Nucleoside Diphosphate Kinase Regulator and a Nanobody: Worked Problems

The target is nucleoside diphosphate kinase regulator from Cystobacterineae: MTTPNRILVTTENLERLSHLVEKLGNGRYADQVAQLEVELARAEVVPSSELPPDVVTMNSRVLFEVEGTGERRIVTLSWPNEANLDPSRVSVLAPVGIALLGLRPGDVFEYAVPGDHRRRLKVLQVIYQPESESRPTPPQAA
The starting nanobody, numbered sequentially along the chain: QVQLQESGGGLVQPGGSLRLSCAASGTILINAAMGWYRQAPGKERELVASILGETDKKYAESVEGRFTISRDNVKNTLYLQMNSLKPEDTAMYYCRDDDFASWGQGTQVTVSS

A model of the two together, with the target as the first chain:
């Protein structure tokens, strides 16, 4: 399993992420924004209705494993202004957050942290995805 | 969230030493990527030292040989030993968890001329 060549991002999320990049790109978040821009440049854009249910998207709840240690964590991938709402949230501007965006179970992503250090993580499961929760459920027997 | 609290700053004469501490709590990763940063008045915040795991350390050129970053995984505490301090080292010093981009509140180091 390897780092994917491209990630899937919904049209709506790309528009909002692009606005975030423009707004914050010349301020104190410039380094984080630059890292996010690199990931977005390799994004494949799909309508929300066509996003596979196992893709990490904004507000997904994700189980991942840190390679090397085997540590597993569950986080919610959050917009920066919402990351403080509870302990499980991680900002999309954080290196872990940038790394998770658009991945699927089995994907491995290597990301840089300051000081020329590199970390690897593996997505194990997308526990919750907002786009799949908004889709029609097949009819149920009465 | 990772929560970080720095301590150990203060006023010191040139040539002196200080040891900064950063107590970490919350959802910090095992062998977290951590760093010390500083910001002098009117300047941008800059990386001073970083550590990944226990032994993978990097230093800014201006402090190499004088400062040592270390960690105690039992106490979840990050340290910065600062020796041979110079007036140019005067700044607010911040601890950061680099995986989650979480900051402490900072501790002031002042090296008097």
């Amino acid at each position: 399993m390897t780092t994917p060549n491209r990630i899937l991002v919904t049209t709506e999320n790309l528009e909002r992420l692009s606005h975030l990049v423009e707004k914050l790109g010349n301020g104190r978040y410039a380094d984080q924004v630059a890292q996010l821009e690199v990931e977005l440049a390799r994004a494949e854009v799909v309508p929300s209705s066509e996003l596979p249910p196992d893709v990490v998207t904004m507000n997904s709840r994700v189980l991942f494993e840190v390679e090397g240690t085997g540590e597993r964590r569950i986080v919610t991938l959050s917009w920066p202004n919402e990351a403080n709402l509870d302990p499980s949230r991680v900002s999309v501007l954080a290196p872990v957050g940038i790394a998770l965006l658009g991945l699927r179970p089995g994907d491995v992503f290597e990301y840089a942290v300051p000081g020329d250090h590199r970390r690897r993580l593996k997505v194990l499961q997308v526990i919750y995805q907002p786009e799949s929760e908004s889709r029609p459920t097949p009819p149920q027997a009465a | 969230q990772v929560q970080l609290q720095e301590s150990g700053g203060g006023l010191v004469q040139p040539g002196g030493s200080l040891r900064l501490s950063c107590a970490a709590s919350g959802t910090i990763l095992i062998n977290a990527a951590m760093g010390w940063y500083r910001q002098a008045p009117g300047k941008e915040r800059e990386l001073v030292a970083s550590i990944l795991g226990e032994t993978d350390k990097k230093y800014a050129e201006s402090v190499e040989g004088r400062f040592t970053i270390s960690r105690d995984n039992v106490k979840n505490t990050l340290y910065l030993q600062m020796n041979s301090l110079k007036p140019e080292d005067t700044a607010m010093y911040y601890c950061r968890d680099d995986d989650f981009a979480s900051w402490g509140q900072g501790t002031q180091v002042t090296v008097s001329s």
Every structure and every verdict on binding below comes from computation, not from a laboratory measurement.

1. Problem: Claim: the mutant with Leu29 to Ile and Ile30 to Ser in CDR1, plus Lys57 to Ile in CDR2, and the starting design bind the target about equally. True or false?
Solution: True, about equally, by prediction. Leu29 lies against the target's Val66, Glu71 and Arg73, and Ile30 bonds to Glu71 through its backbone; both replacements lose these contacts. Residue 57 stays at the edge, near His117. In exchange, the binder's Asn31 hydrogen-bonds to Glu71 and its Phe100 reaches Arg73, which may offset the loss. The starting design remains the best design so far.

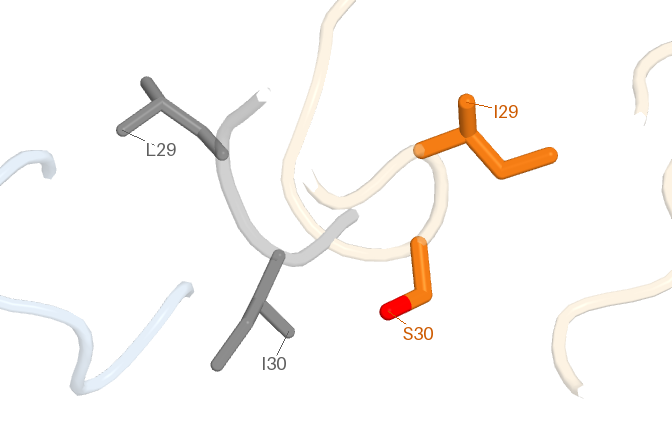
Close-up of Leu29 to Ile and Ile30 to Ser, with the old binder laid onto the new pose: old side chains gray, new ones orange, and no target residue (blue) close enough to be drawn. Each close-up shows one of several predicted models, with close polar atoms joined by dashes; the text follows the consensus of the predictions, so the two can differ.

2. Problem: True or false: a mutant with Leu29 to Pro (CDR1), Ser50 to Ile (CDR2) and Ala101 to Gly (CDR3) would outperform the best design so far in binding the target.
Solution: False; it is predicted to underperform by a wide margin. The model finds no reliable placement for it, so no new contacts can be read. At stake are Leu29's contacts with Val66, Glu71 and Arg73, Ser50's hydrogen bond to His117, and Ala101's contact with Ala94. One likely cost is that isoleucine's side chain cannot hydrogen-bond to His117. The mutant is dropped.

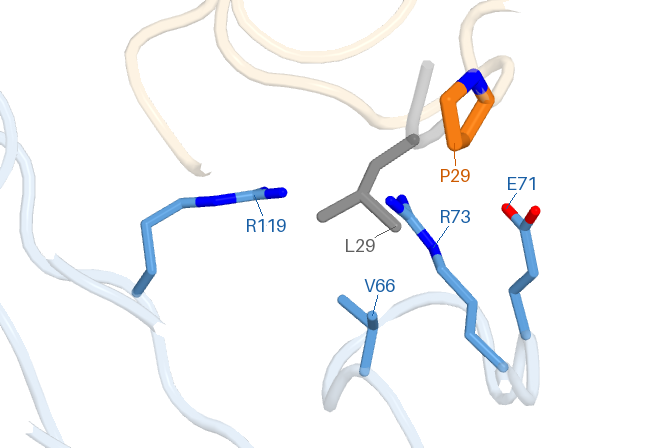
Close-up of Leu29 to Pro, with the target's Val66, Glu71, Arg73 and Arg119.

3. Problem: I'm curious whether Ile30 to Ser in CDR1, with Arg96 to Lys and Ala101 to Gly in CDR3, leaves the target bound more firmly than the best design so far does.
Solution: Yes, more firmly, the model predicts. Ser30 keeps the backbone hydrogen bond to Glu71 and adds another, where Ile30 had only greasy contact. Lys96 gives up a marginal touch on Gln32 and Pro114, and Gly101 only skims Ala94 and Pro95. A small polar residue probably suits the charged Glu71 better, though the three mutations are not separated. All three carry forward.

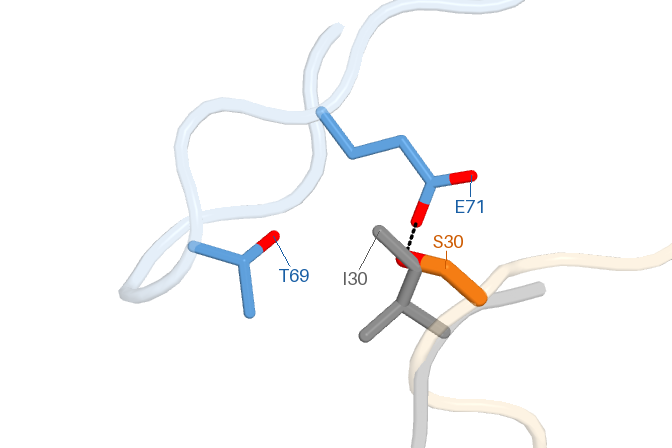
Close-up of Ile30 to Ser, with the target's Thr69 and Glu71.

4. Problem: Explain whether the mutant with Gly26 to Tyr and Thr27 to Tyr, neighbors in CDR1, gains or loses affinity for the target compared with the best design so far.
Solution: It is predicted to lose affinity. Tyr26 now rests on Pro87, which Gly26 only brushed. Thr27 touched Arg73 and hydrogen-bonded to the backbone of Pro87; Tyr27 turns to Glu71 and bonds to Arg73 through its own backbone. Meanwhile the binder's Gln1 loses its backbone pairings with Ala83 and Asp86. Two bulky rings may be pushing the chain's start aside. Neither mutation is kept.

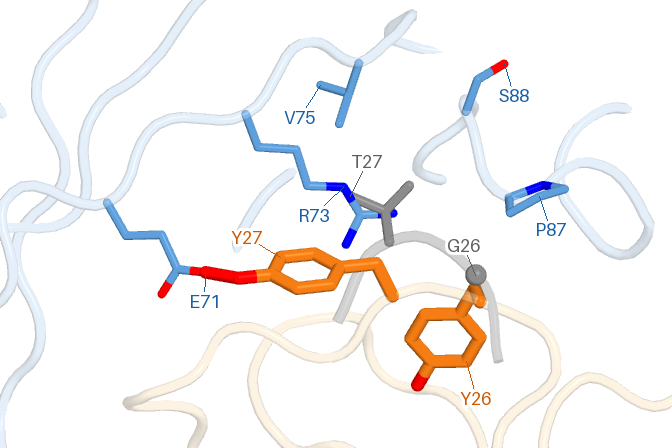
Close-up of Gly26 to Tyr and Thr27 to Tyr, with the target's Glu71, Arg73, Val75, Pro87 and Ser88.

5. Problem: Would Ile28 to Asp, Leu29 to Phe and Ala32 to Ser, all in CDR1, be a gain or a loss for binding to the target?
Solution: A loss, and a large one, in the prediction. Ile28's backbone hydrogen bond to Arg73 disappears, and Asp28 sits near Glu71. Phe29 has none of Leu29's steady contacts with Phe64, Val66 and Glu71, while Ser32 stays at the margin by Arg119, as Ala32 did. Repulsion between two negative charges, Asp28 and Glu71, is a plausible part of the cause. The best design so far is unchanged.

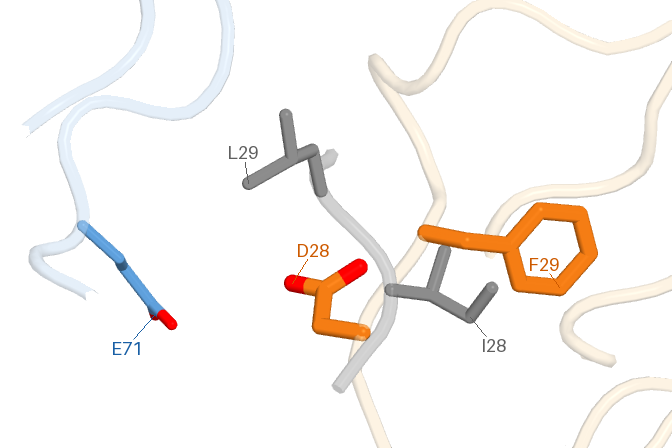
Close-up of Ile28 to Asp and Leu29 to Phe, with the old binder laid onto the new pose and the target's Glu71.

6. Problem: Claim: the mutant with Leu52 to Phe in CDR2 and Asp99 to Ile in CDR3 binds the target about as well as the best design so far. True or false?
Solution: False; the mutant is predicted to bind far worse, with no dependable pose. Leu52 had rested on His117 and Arg119. Asp99 had done more: backbone pairing with Val96, a hydrogen bond to Tyr111 and a salt bridge with Arg119. Isoleucine has no charge to offer Arg119, which probably hurts, though Phe52 may contribute. Both mutations are discarded.

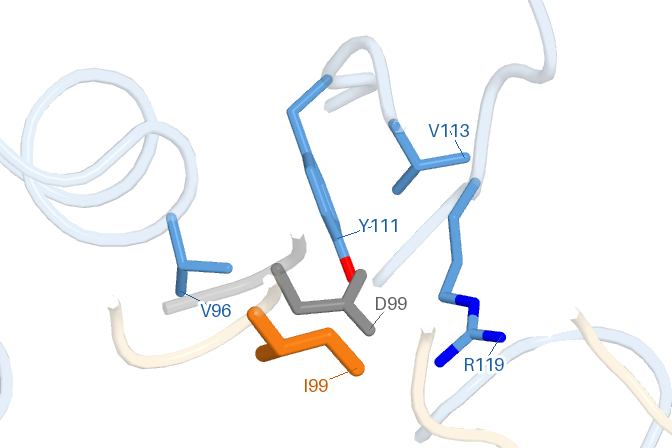
Close-up of Asp99 to Ile, with the target's Val96, Tyr111, Val113 and Arg119.

7. Problem: True or false: a mutant with Gly26 to Ser and Ala32 to Pro, both in CDR1, would outperform the best design so far in binding the target.
Solution: True; it is expected to outperform it. Yet the contacts do not show why. Ser26 skims Pro87 just as Gly26 did, and Pro32 stays at the margin of Arg119 just as Ala32 did. Elsewhere, the binder's Thr27 even loses its contact with Arg73, and Leu52 its contact with Arg119. Both mutations join the best design so far, with the credit unassigned.

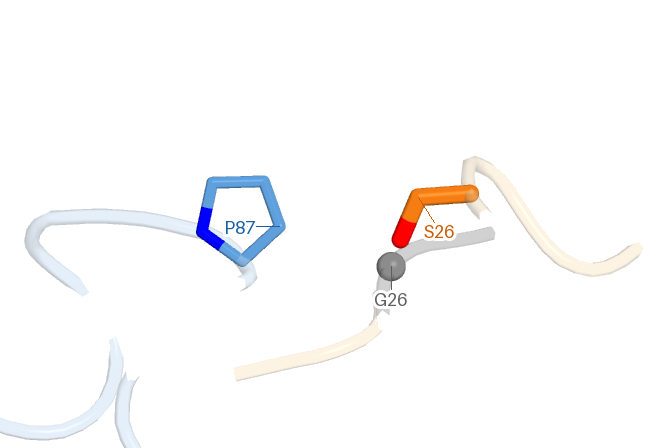
Close-up of Gly26 to Ser, with the target's Pro87.

8. Problem: I would appreciate your insight: does Ser30 to Gly in CDR1, with Asp99 to Leu and Phe100 to Tyr in CDR3, leave the target bound more firmly than the best design so far does?
Solution: No, much less firmly, according to the model, which also places the binder differently. Gly30 bonds through its backbone to Gln32 instead of Glu71. Leu99 settles against Leu93 and Ala94, abandoning Val96, Tyr111 and Arg119. Tyr100 holds nothing steadily, where Phe100 had lain against Val90 and Val96. Losing the negative charge that pairs with Arg119 likely matters. The mutant goes no further.

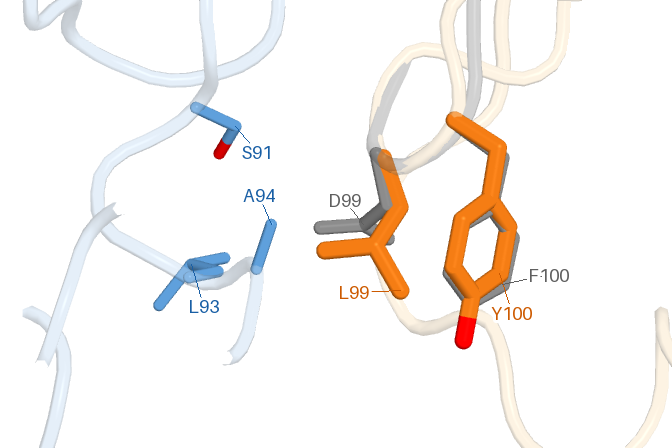
Close-up of Asp99 to Leu and Phe100 to Tyr, with the old binder laid onto the new pose and the target's Ser91, Leu93 and Ala94.

9. Problem: Explain whether the mutant with Ser30 to Thr, Asn31 to Ile and Ala33 to Gly, all in CDR1, gains or loses affinity for the target compared with the best design so far.
Solution: It loses a great deal of affinity, by prediction, and its pose cannot be trusted. Before the change, Ser30 makes two hydrogen bonds to Glu71, Asn31 bonds to Arg119 through its backbone, and Ala33 rests on Val113. Glycine has no side chain to fill Ala33's place, one possible cost among three untested separately. The best design so far stands.

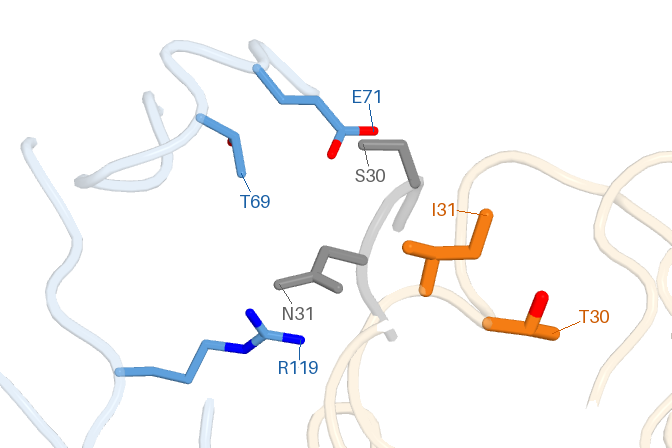
Close-up of Ser30 to Thr and Asn31 to Ile, with the mutant laid onto the earlier design's pose and the target's Thr69, Glu71 and Arg119.

10. Problem: Would Pro32 to Tyr and Ala33 to Val, side by side in CDR1, be a gain or a loss for binding to the target?
Solution: A loss, predicted to be large, despite added contacts. Tyr32 reaches Val66, and Val33 touches His117 and Arg119 as well as Val113, the only one Ala33 met. But the binder's Ile28 loses its backbone bond to Arg73, and Asp56 its hydrogen bond to His117. The larger side chains may crowd the loop out of a better fit. Neither is carried forward.

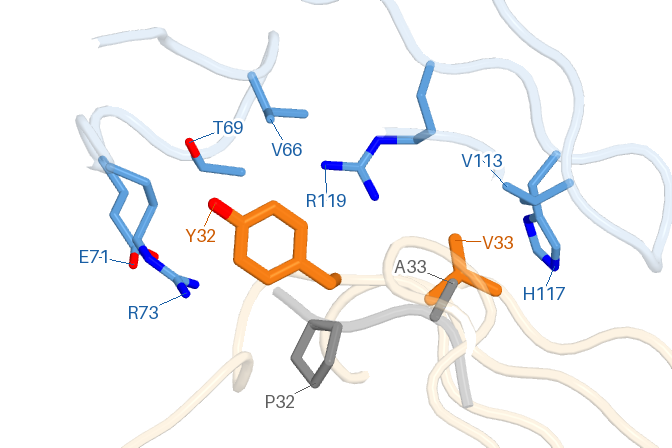
Close-up of Pro32 to Tyr and Ala33 to Val, with the target's Val66, Thr69, Glu71, Arg73, Val113, His117 and Arg119.

11. Problem: Claim: the mutant with Asp98 to Tyr, Asp99 to Asn and Phe100 to Met, a run in CDR3, and the best design so far bind the target about equally. True or false?
Solution: False; the mutant is modelled as binding far worse. Tyr98 still rests on Pro114, as Asp98 did. Asn99 keeps the backbone pairing with Val96 and the hydrogen bond to Tyr111, but loses the salt bridge with Arg119, presumably because it is neutral. Met100 only skims Ala94 and Pro95, missing Phe100's valines, Val90 and Val96. The run reverts to its earlier residues.

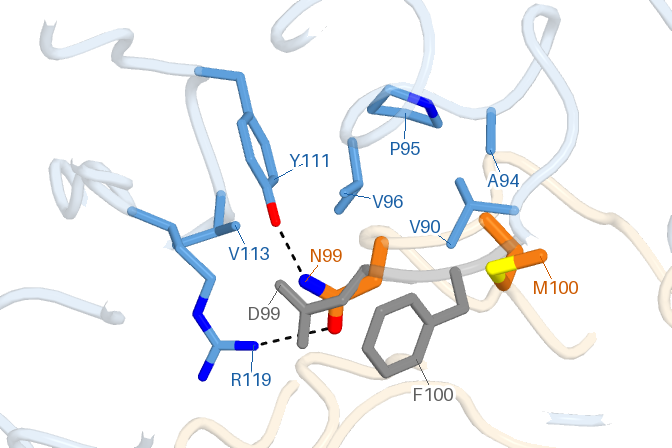
Close-up of Asp99 to Asn and Phe100 to Met, with the target's Val90, Ala94, Pro95, Val96, Tyr111, Val113 and Arg119.

12. Problem: True or false: a mutant with Ser50 to Ile and Asp56 to Ser in CDR2, and Phe100 to Ile in CDR3, would outperform the best design so far in binding the target.
Solution: False; it is predicted to fall far short, without a trustworthy pose. Ser50 sits lightly by Pro114 and Gly115, Asp56 hydrogen-bonds to His117, and Phe100 lies against Val90 and Val96. Isoleucine lacks phenylalanine's broad aromatic face, which may weaken the hold on those valines, but the blame cannot be divided. All three are rejected.

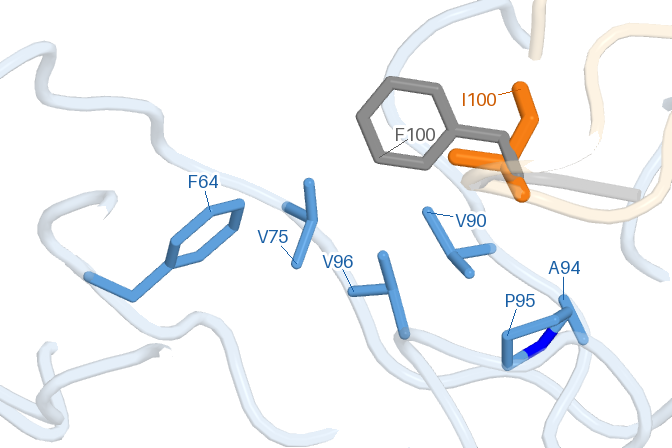
Close-up of Phe100 to Ile, with the mutant laid onto the earlier design's pose and the target's Phe64, Val75, Val90, Ala94, Pro95 and Val96.

13. Problem: I'm curious whether Asp99 to Asn and Gly101 to Tyr, both in CDR3, leave the target bound more firmly than the best design so far does.
Solution: No, far less firmly, the computation suggests, and the pose is unreliable. Asp99 again stands to lose its salt bridge with Arg119, beside its links to Val96 and Tyr111. Gly101 merely skims Ala94 and Pro95, and a large tyrosine may not fit there. Which mutation does more harm is unknown. The best design so far keeps Asp99 and Gly101.

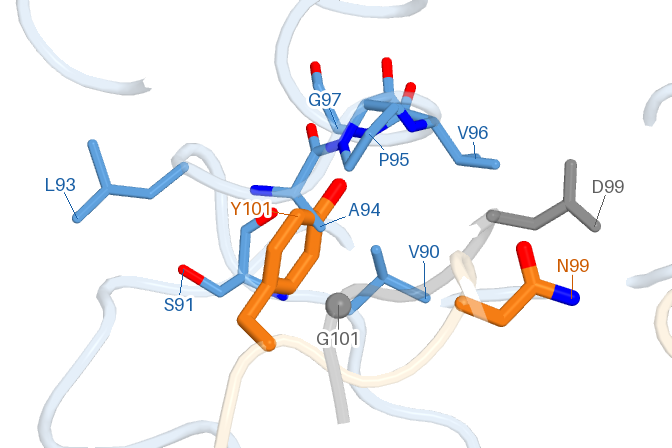
Close-up of Asp99 to Asn and Gly101 to Tyr, with the mutant laid onto the earlier design's pose and the target's Val90, Ser91, Leu93, Ala94, Pro95, Val96 and Gly97.

14. Problem: Explain whether the mutant with Ile28 to Phe and Pro32 to Ala in CDR1, and Asp99 to Ala in CDR3, gains or loses affinity for the target compared with the best design so far.
Solution: It is predicted to lose affinity heavily. Phe28 keeps the backbone bond to Arg73, and Ala32 shifts from the margin of Arg119 to that of Tyr111. Ala99 retains the backbone pairing with Val96 and contact with Tyr111, but not the hydrogen bond or the salt bridge. Alanine's lack of charge is the likeliest weakness. The mutant is set aside.

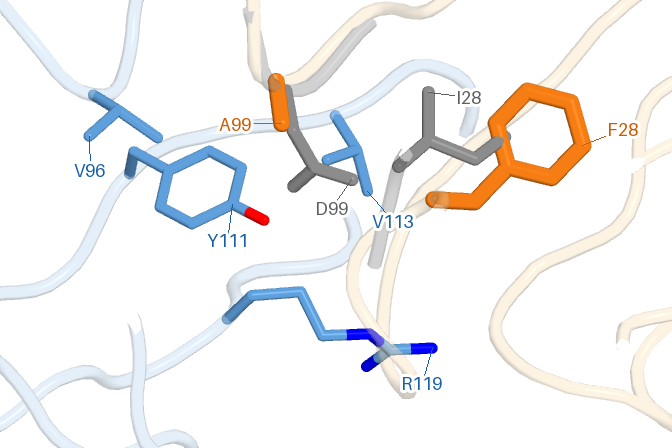
Close-up of Ile28 to Phe and Asp99 to Ala, with the target's Val96, Tyr111, Val113 and Arg119.

15. Problem: Would Asn31 to Arg in CDR1 and Asp56 to Pro in CDR2 be a gain or a loss for binding to the target?
Solution: A loss, again a large one in the prediction, with no dependable pose. Asn31 bonds to Arg119 through its backbone, and Asp56 both touches and hydrogen-bonds to His117. Arg31 would bring a positive charge close to the positive Arg119, a plausible source of strain, though Pro56 may be equally to blame. Neither mutation survives.

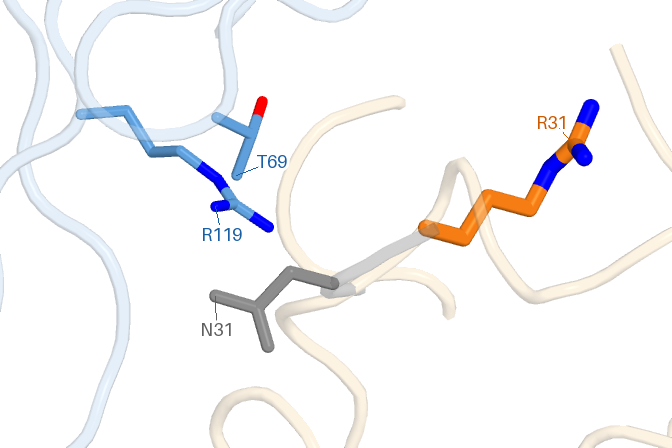
Close-up of Asn31 to Arg, with the mutant laid onto the earlier design's pose and the target's Thr69 and Arg119.

16. Problem: Claim: the mutant with Lys96 to Arg and Asp98 to Glu, both in CDR3, and the best design so far bind the target about equally. True or false?
Solution: False; the mutant is predicted to bind better. Glu98 touches Val113 as well as Pro114, where Asp98 met only Pro114; its longer side chain probably helps. Arg96, the starting residue restored, skims Gln32, which Lys96 did not hold. The binder's Gln1 also gains a hydrogen bond to Asn84. Both mutations are adopted, their shares unresolved.

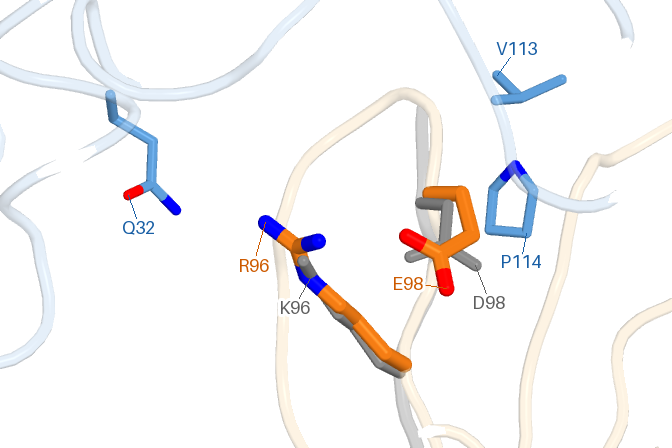
Close-up of Lys96 to Arg and Asp98 to Glu, with the target's Gln32, Val113 and Pro114.

This last mutant is the overall best, predicted to bind far better than the starting design, from which it differs by Ser26, Ser30, Pro32, Glu98 and Gly101: QVQLQESGGGLVQPGGSLRLSCAASSTILSNPAMGWYRQAPGKERELVASILGETDKKYAESVEGRFTISRDNVKNTLYLQMNSLKPEDTAMYYCRDEDFGSWGQGTQVTVSS

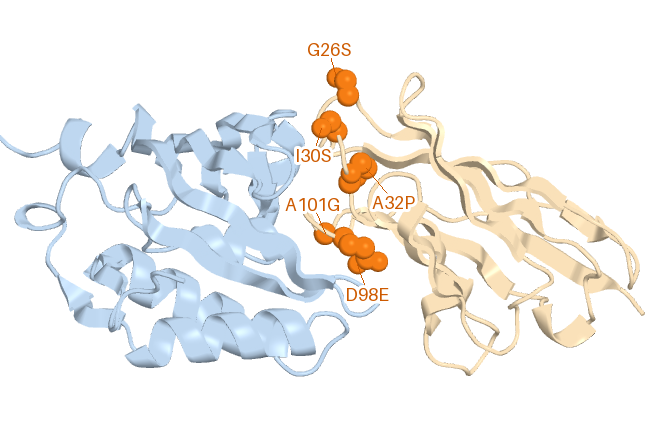
The whole final complex, with the target pale blue, the binder pale orange, and the side chains that differ from the start shown as orange spheres.

What does this target want from a binder? The predictions favor, above all, an aspartate at position 99, answering Arg119 and Tyr111. Isoleucine, leucine, asparagine and alanine there all came with large losses, though always alongside other mutations. Next to it, Phe100 suits Val90 and Val96; tyrosine, methionine and isoleucine all appeared in failing groups.

In CDR1, a small polar serine at 30 suits Glu71, although it also appeared in a mutant that merely tied. Leu29 offers greasy contact, and Ala33 fits against Val113, where both glycine and valine came with losses. Ile28 and Asn31 contribute backbone bonds to Arg73 and Arg119, so a negative charge at 28 or a positive one at 31 looks unwise. Proline at 32 arrived with a gain that the contacts leave unexplained.

In CDR2, Asp56 serves His117, and a small Ser50 is safer than isoleucine. In CDR3, an acidic residue at 98, preferably glutamate, and a small one at 101 are favored. Avoid bulk at 26, 27 and 101, and do not count contacts alone: mutants that gained some still fared worse. Since most mutations were tested together, these remain leanings, not rules.